Minibinder designs against A-type ATP synthase subunit E

Target, archaeal A-type ATP synthase subunit E: MNGVDKIIERIKKESGAKVKEIMDNANNEAENIRKRNEKETGKMIEKIRQAYENDAETVKNTILSGAKIESKRIQLQVREDIINECFIRAEKNLANMDGGVYEKFLDRIIREGVDVVGENTVMRCAEKDITVVKKIASSLNAGIDKNFLNTTRGVIIESKDGKIRVDNTFDGILSRNKESVRKEVAEILFGE

Starting binder: MSEIREKFMSKNSETIEKAAKFALLLLLFPDFGGELSEEIAEELEEFKAKRKEFRKSFREVFDL

All structures and outcomes below were computed by structure prediction, and none was tested in the laboratory.

1. Swapping binder lysine 21 to isoleucine, leucine 24 to glutamine, leucine 28 to valine and phenylalanine 62 to leucine gave a design far inferior by the score to the starting binder. In the first helix, Gln24 hydrogen-bonded to target Asn93, while the shorter Val28 kept target Phe105 but lost Met97. Leu62 moved from target Val78 to Gln75, and binder Ser13 lost its hydrogen bonds to target Arg89. No single swap could be blamed.

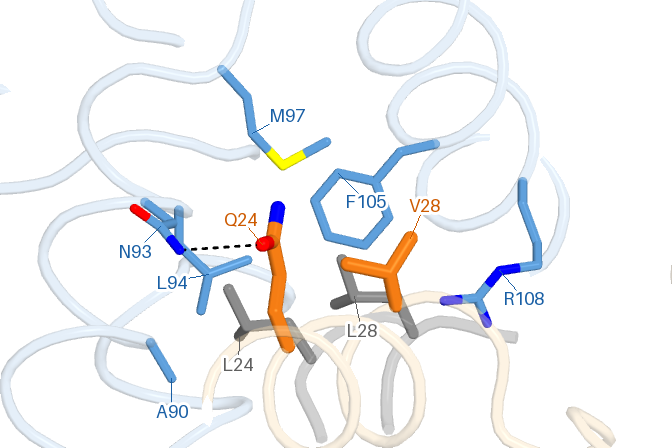
Leucine 28 to valine and leucine 24 to glutamine near target Asn93, Leu94, Met97 and Phe105, with old side chains gray, new ones orange and target residues blue. Only one of the repeated predictions is pictured each time, with dashes for its possible hydrogen bonds; the text follows the consensus of the predictions, so the two can differ.

2. Predicted affinity decreased sharply with proline 30 to leucine and phenylalanine 54 to glutamine, and the binder could not be placed reliably. Pro30 had only grazed target Arg108, whereas Phe54, in the second helix, had rested on target Ile82, Leu189 and Phe190. A polar amide in that oily patch was the likelier cause.

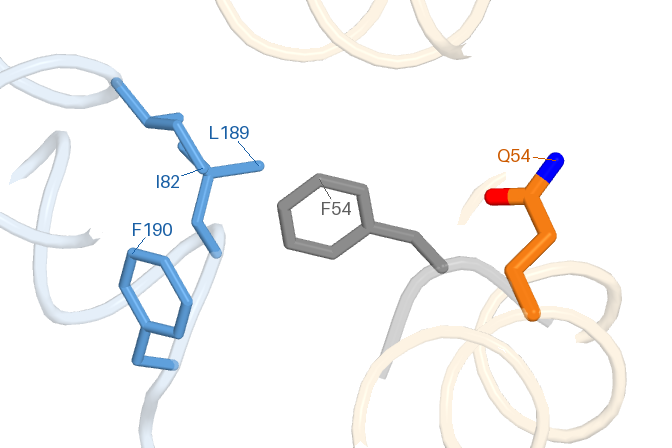
Phenylalanine 54 to glutamine, laid onto the earlier pose, with target Ile82, Leu189 and Phe190.

3. Leucine 24 to phenylalanine, leucine 28 to valine, arginine 51 to tyrosine and phenylalanine 62 to lysine were together disfavored by the calculation. Phe24 reached further, to target Ala90 and Met97, but Val28 again lost Met97. Tyr51 gave up arginine's hydrogen bond to the backbone of target Ile188, and Lys62 left target Val78. These losses may have outweighed the added packing.

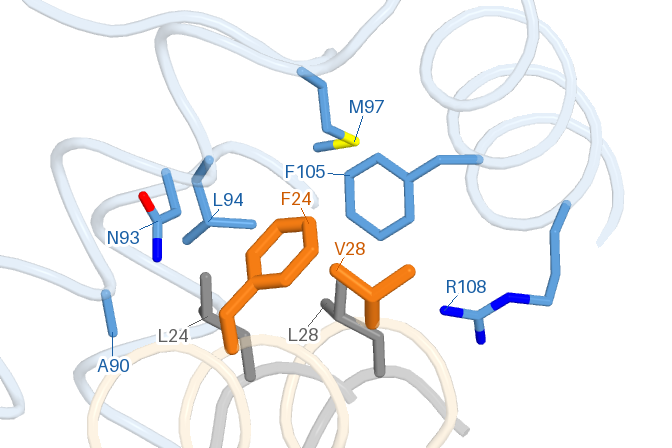
Leucine 24 to phenylalanine and leucine 28 to valine beside target Ala90, Leu94, Met97 and Phe105.

4. A design with arginine 5 to isoleucine, phenylalanine 8 to proline, leucine 24 to tryptophan and phenylalanine 29 to valine was predicted to bind much more weakly. With no trustworthy pose, the reasons could only be inferred. Isoleucine could not keep Arg5's salt bridge to target Asp81, and proline, which disrupts helices, replaced a ring that had leaned on target Ile82.

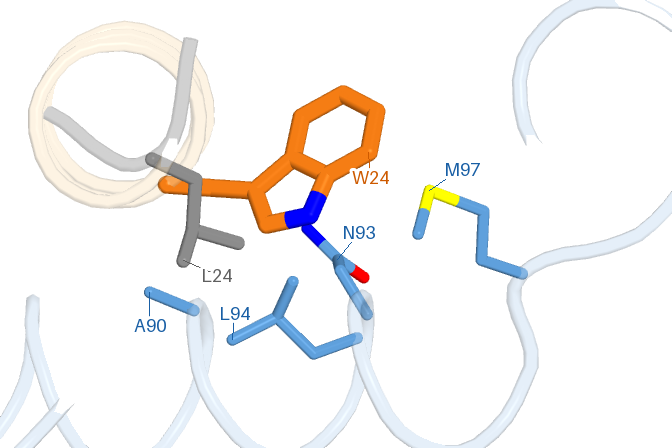
Leucine 24 to tryptophan with target Ala90, Asn93, Leu94 and Met97.

5. Leucine 36 to phenylalanine was predicted to be harmless, with no real gain, and was not kept. Neither side chain made lasting contact with the target from this spot in the second helix.

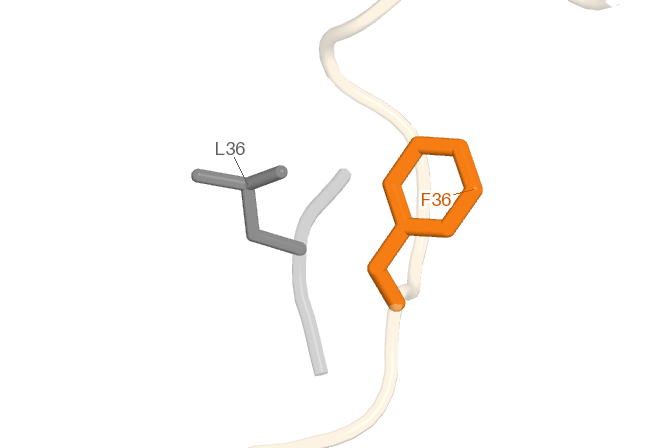
Leucine 36 to phenylalanine, with the old binder laid onto the new pose and no target residue close enough to draw.

6. With leucine 24 to valine, predicted affinity stayed about level, so the starting binder remained the current lead. Valine kept target Leu94 and traded Asn93 for Ala90, suggesting that a smaller hydrophobic side chain sufficed here.

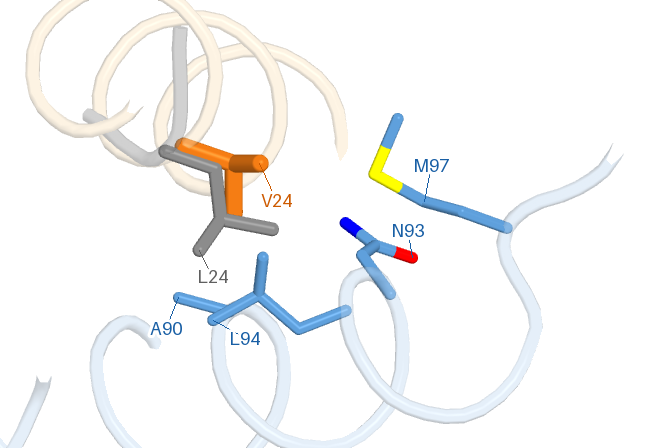
Leucine 24 to valine among target Ala90, Asn93, Leu94 and Met97.

7. The calculation strongly disfavored arginine 5 to histidine, leucine 27 to aspartate, leucine 28 to alanine and phenylalanine 47 to tryptophan, and found no dependable binding position. Leu27 had lain against target Ile173, Asn177 and Val181, and Leu28 against Met97 and Phe105. Adding a charge to this largely nonpolar area while trimming its neighbor was plausibly costly, though the other swaps may have contributed.

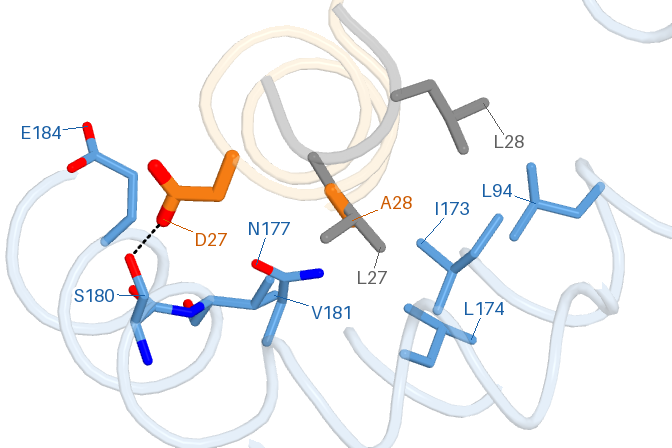
Leucine 27 to aspartate and leucine 28 to alanine near target Leu94, Ile173, Asn177 and Val181.

8. Alanine 19 to arginine was predicted to be very harmful by itself, leaving the binder's placement uncertain. Ala19, in the first helix, had sat against target Leu189. A long, charged side chain probably could not fit where a methyl group had.

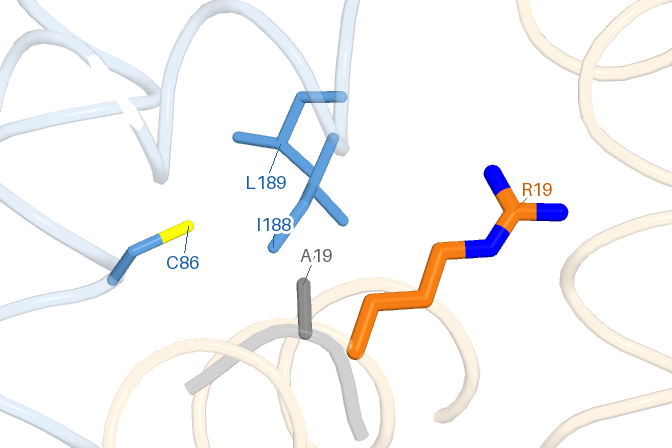
Alanine 19 to arginine beside target Cys86, Ile188 and Leu189.

9. Arginine 51 to lysine with phenylalanine 58 to leucine was inferior by the score. Lys51 kept the charge but lost the hydrogen bond to the backbone of target Ile188. Phe58 had spanned target Gln75, Val78, Arg79, Ile82 and Phe190, of which the smaller leucine retained only Phe190. Either loss could have mattered.

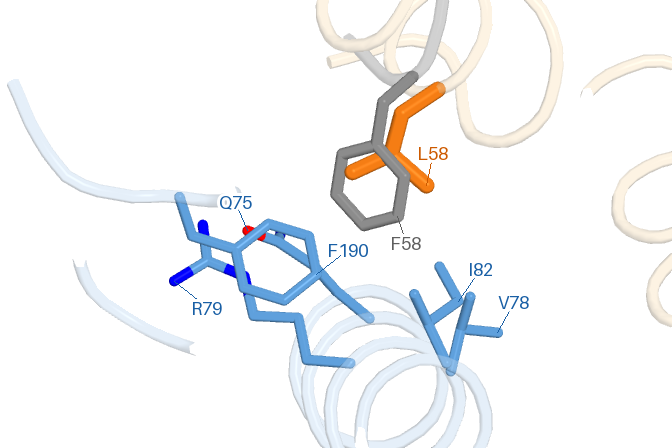
Phenylalanine 58 to leucine with target Gln75, Val78, Arg79, Ile82 and Phe190.

10. Predicted affinity decreased for methionine 9 to phenylalanine, leucine 27 to asparagine, leucine 28 to isoleucine and arginine 55 to tyrosine. Phe9 added contact with target Asp81. Asn27 hydrogen-bonded to target Ser180, while Ile28 left Met97 and Phe105 for Leu27's former partners, suggesting a local shift. Tyr55 met target Phe190 but lost arginine's hydrogen bonds to the backbone of Ile188, Leu189 and Gly191.

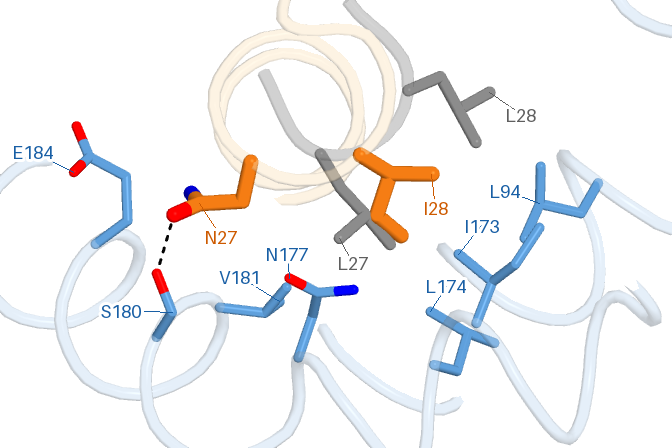
Leucine 28 to isoleucine and leucine 27 to asparagine near target Ile173, Asn177, Ser180 and Val181.

11. Methionine 9 to arginine and phenylalanine 58 to tyrosine were jointly predicted to be harmful. Arg9 formed a salt bridge with target Glu85 but no longer covered Ile82. Tyr58 hydrogen-bonded to the backbone of target Gln75 and kept Phe190, yet lost Val78, Arg79 and Ile82. The new polar bonds apparently did not repay the lost packing.

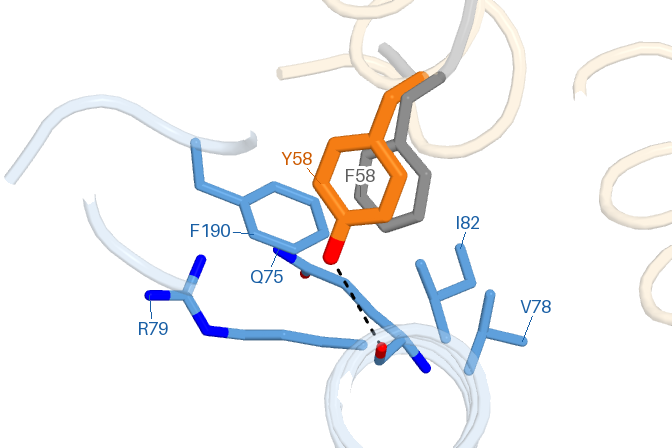
Phenylalanine 58 to tyrosine with target Gln75, Val78, Ile82 and Phe190.

12. Phenylalanine 58 to tryptophan with aspartate 63 to glutamate was favored by the calculation and became the current lead. Trp58 kept all of phenylalanine's partners, and Glu63, in the binder's tail, preserved the hydrogen bond to target Gln75. The larger ring may have filled the site better, but the contacts changed little and neither swap was tried alone.

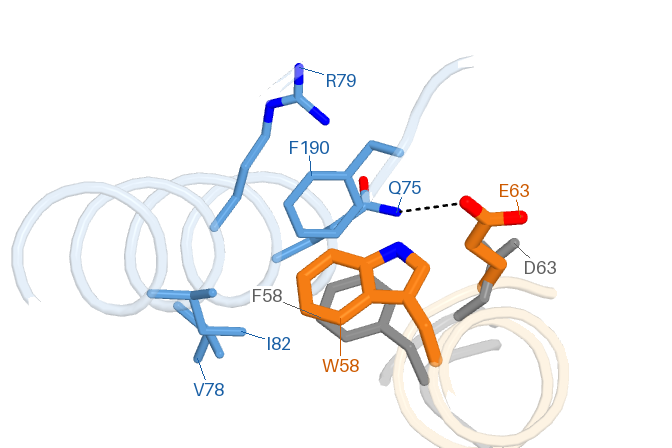
Phenylalanine 58 to tryptophan and aspartate 63 to glutamate near target Gln75, Val78, Arg79 and Phe190.

13. Methionine 1 to glutamate was far inferior by the score to the current lead. Met1, at the binder's tip, had rested on target Ile74, which glutamate scarcely reached. A carboxylate is a poor partner for isoleucine, but this small loss did not explain so large a drop.

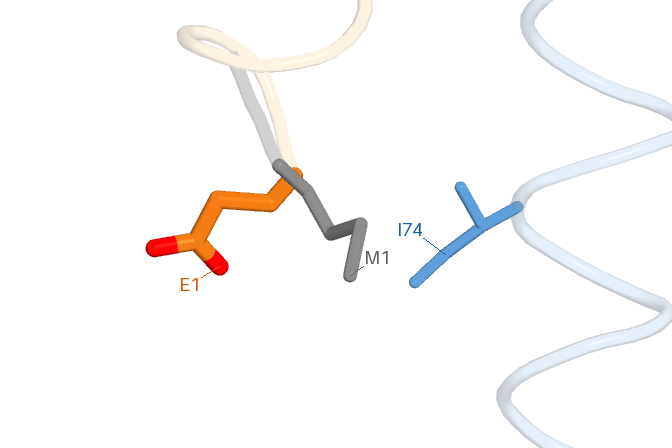
Methionine 1 to glutamate beside target Ile74.

14. With leucine 28 to phenylalanine, proline 30 to leucine, leucine 36 to phenylalanine and arginine 55 to glutamine, predicted affinity increased, and all were carried forward. Phe28 lost a backbone hydrogen bond to target Arg108 but extended from Phe105 to Leu94, Ile109 and Ile173. Leu30 met target Asn177, and Phe36, neutral alone in design 5, now reached Phe105. Gln55 kept hydrogen bonds to the backbone of target Leu189 and Gly191. Broader hydrophobic coverage was a plausible reason, though no swap could be credited individually.

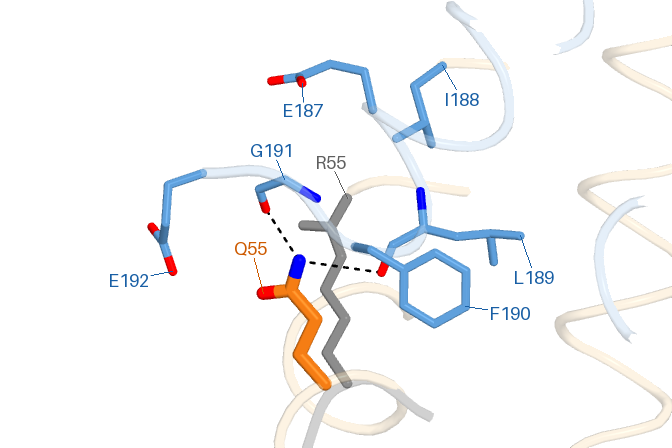
Arginine 55 to glutamine alongside target Ile188, Leu189, Phe190 and Gly191.

15. Glutamate 35 to serine was predicted to bind more tightly and became the current lead. Glu35, in the second helix, had formed a salt bridge with target Arg108. Ser35 instead lay against Arg108, made a backbone hydrogen bond with it and hydrogen-bonded to target Glu112, while binder Glu39 took over the salt bridge. Removing a negative charge near Glu112 may also have helped.

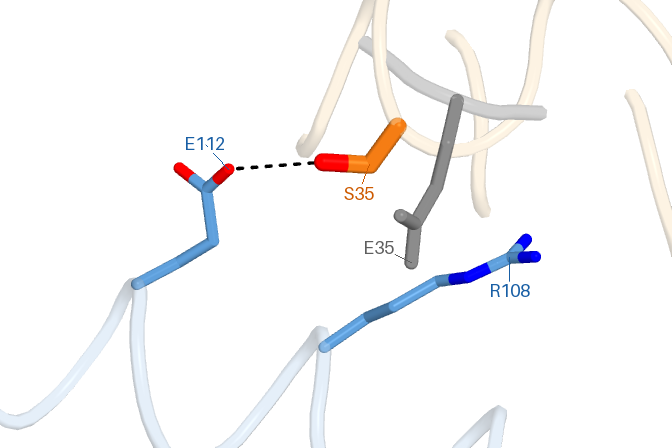
Glutamate 35 to serine with target Arg108 and Glu112, the old binder laid onto the new pose.

16. Arginine 5 to lysine with leucine 27 to serine was about equal by the score and was not adopted. Lys5 preserved the salt bridge to target Asp81. Ser27 kept target Leu174 and the backbone hydrogen bond to Asn177 but lost Phe87, Phe170 and Val181. The contacts did not explain why this cost so little.

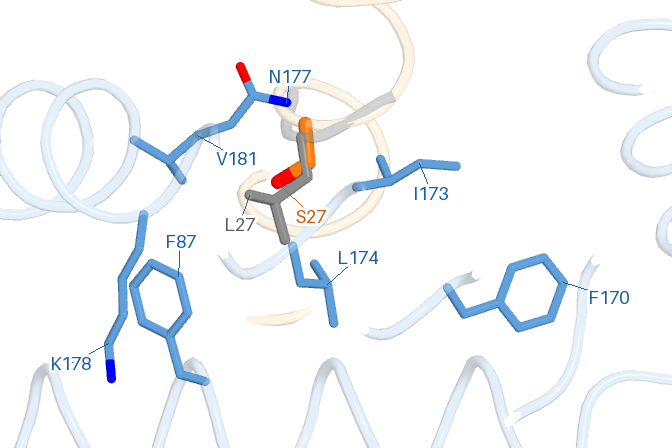
Leucine 27 to serine among target Phe87, Phe170, Leu174, Asn177 and Val181.

Design 15 was the best overall, far superior to the start by the score and with a confidently predicted interface. It carried the swaps from designs 12, 14 and 15.

Final binder: MSEIREKFMSKNSETIEKAAKFALLLLFFLDFGGSFSEEIAEELEEFKAKRKEFQKSWREVFEL

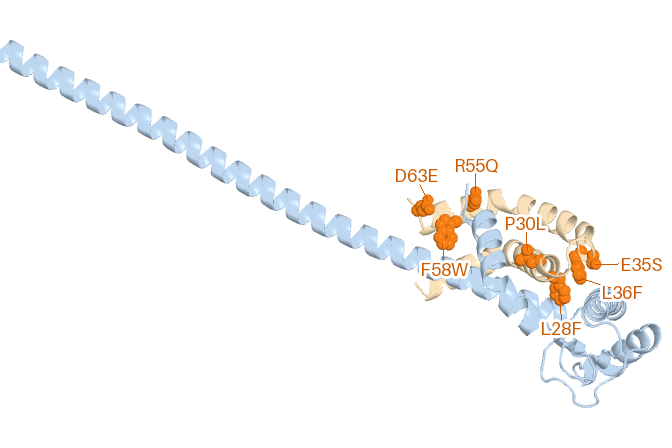
The final complex, with the target pale blue, the binder pale orange and side chains differing from the start as orange spheres.

The predictions favored broad hydrophobic coverage of this target's helices. That meant large nonpolar rings at binder positions 54 and 58, over target Val78, Ile82, Leu189 and Phe190, and at 28 and 36, around target Phe105. Binder position 24 accepted leucine or valine against target Leu94. Favored polar contacts were a positive side chain at binder 5 for target Asp81, serine at 35 and glutamate at 39 for target Arg108 and Glu112, and arginine at 51 and glutamine or arginine at 55 for the target's backbone from Ile188 to Gly191.

The clearest swaps to avoid, by prediction, were arginine at binder position 19 and glutamate at 1. On weaker evidence from combined swaps, the calculation also disfavored glutamine at 54, leucine or tyrosine at 58, smaller or branched replacements for leucine at 28, and aspartate or asparagine at 27, although serine was tolerated there in the final binder.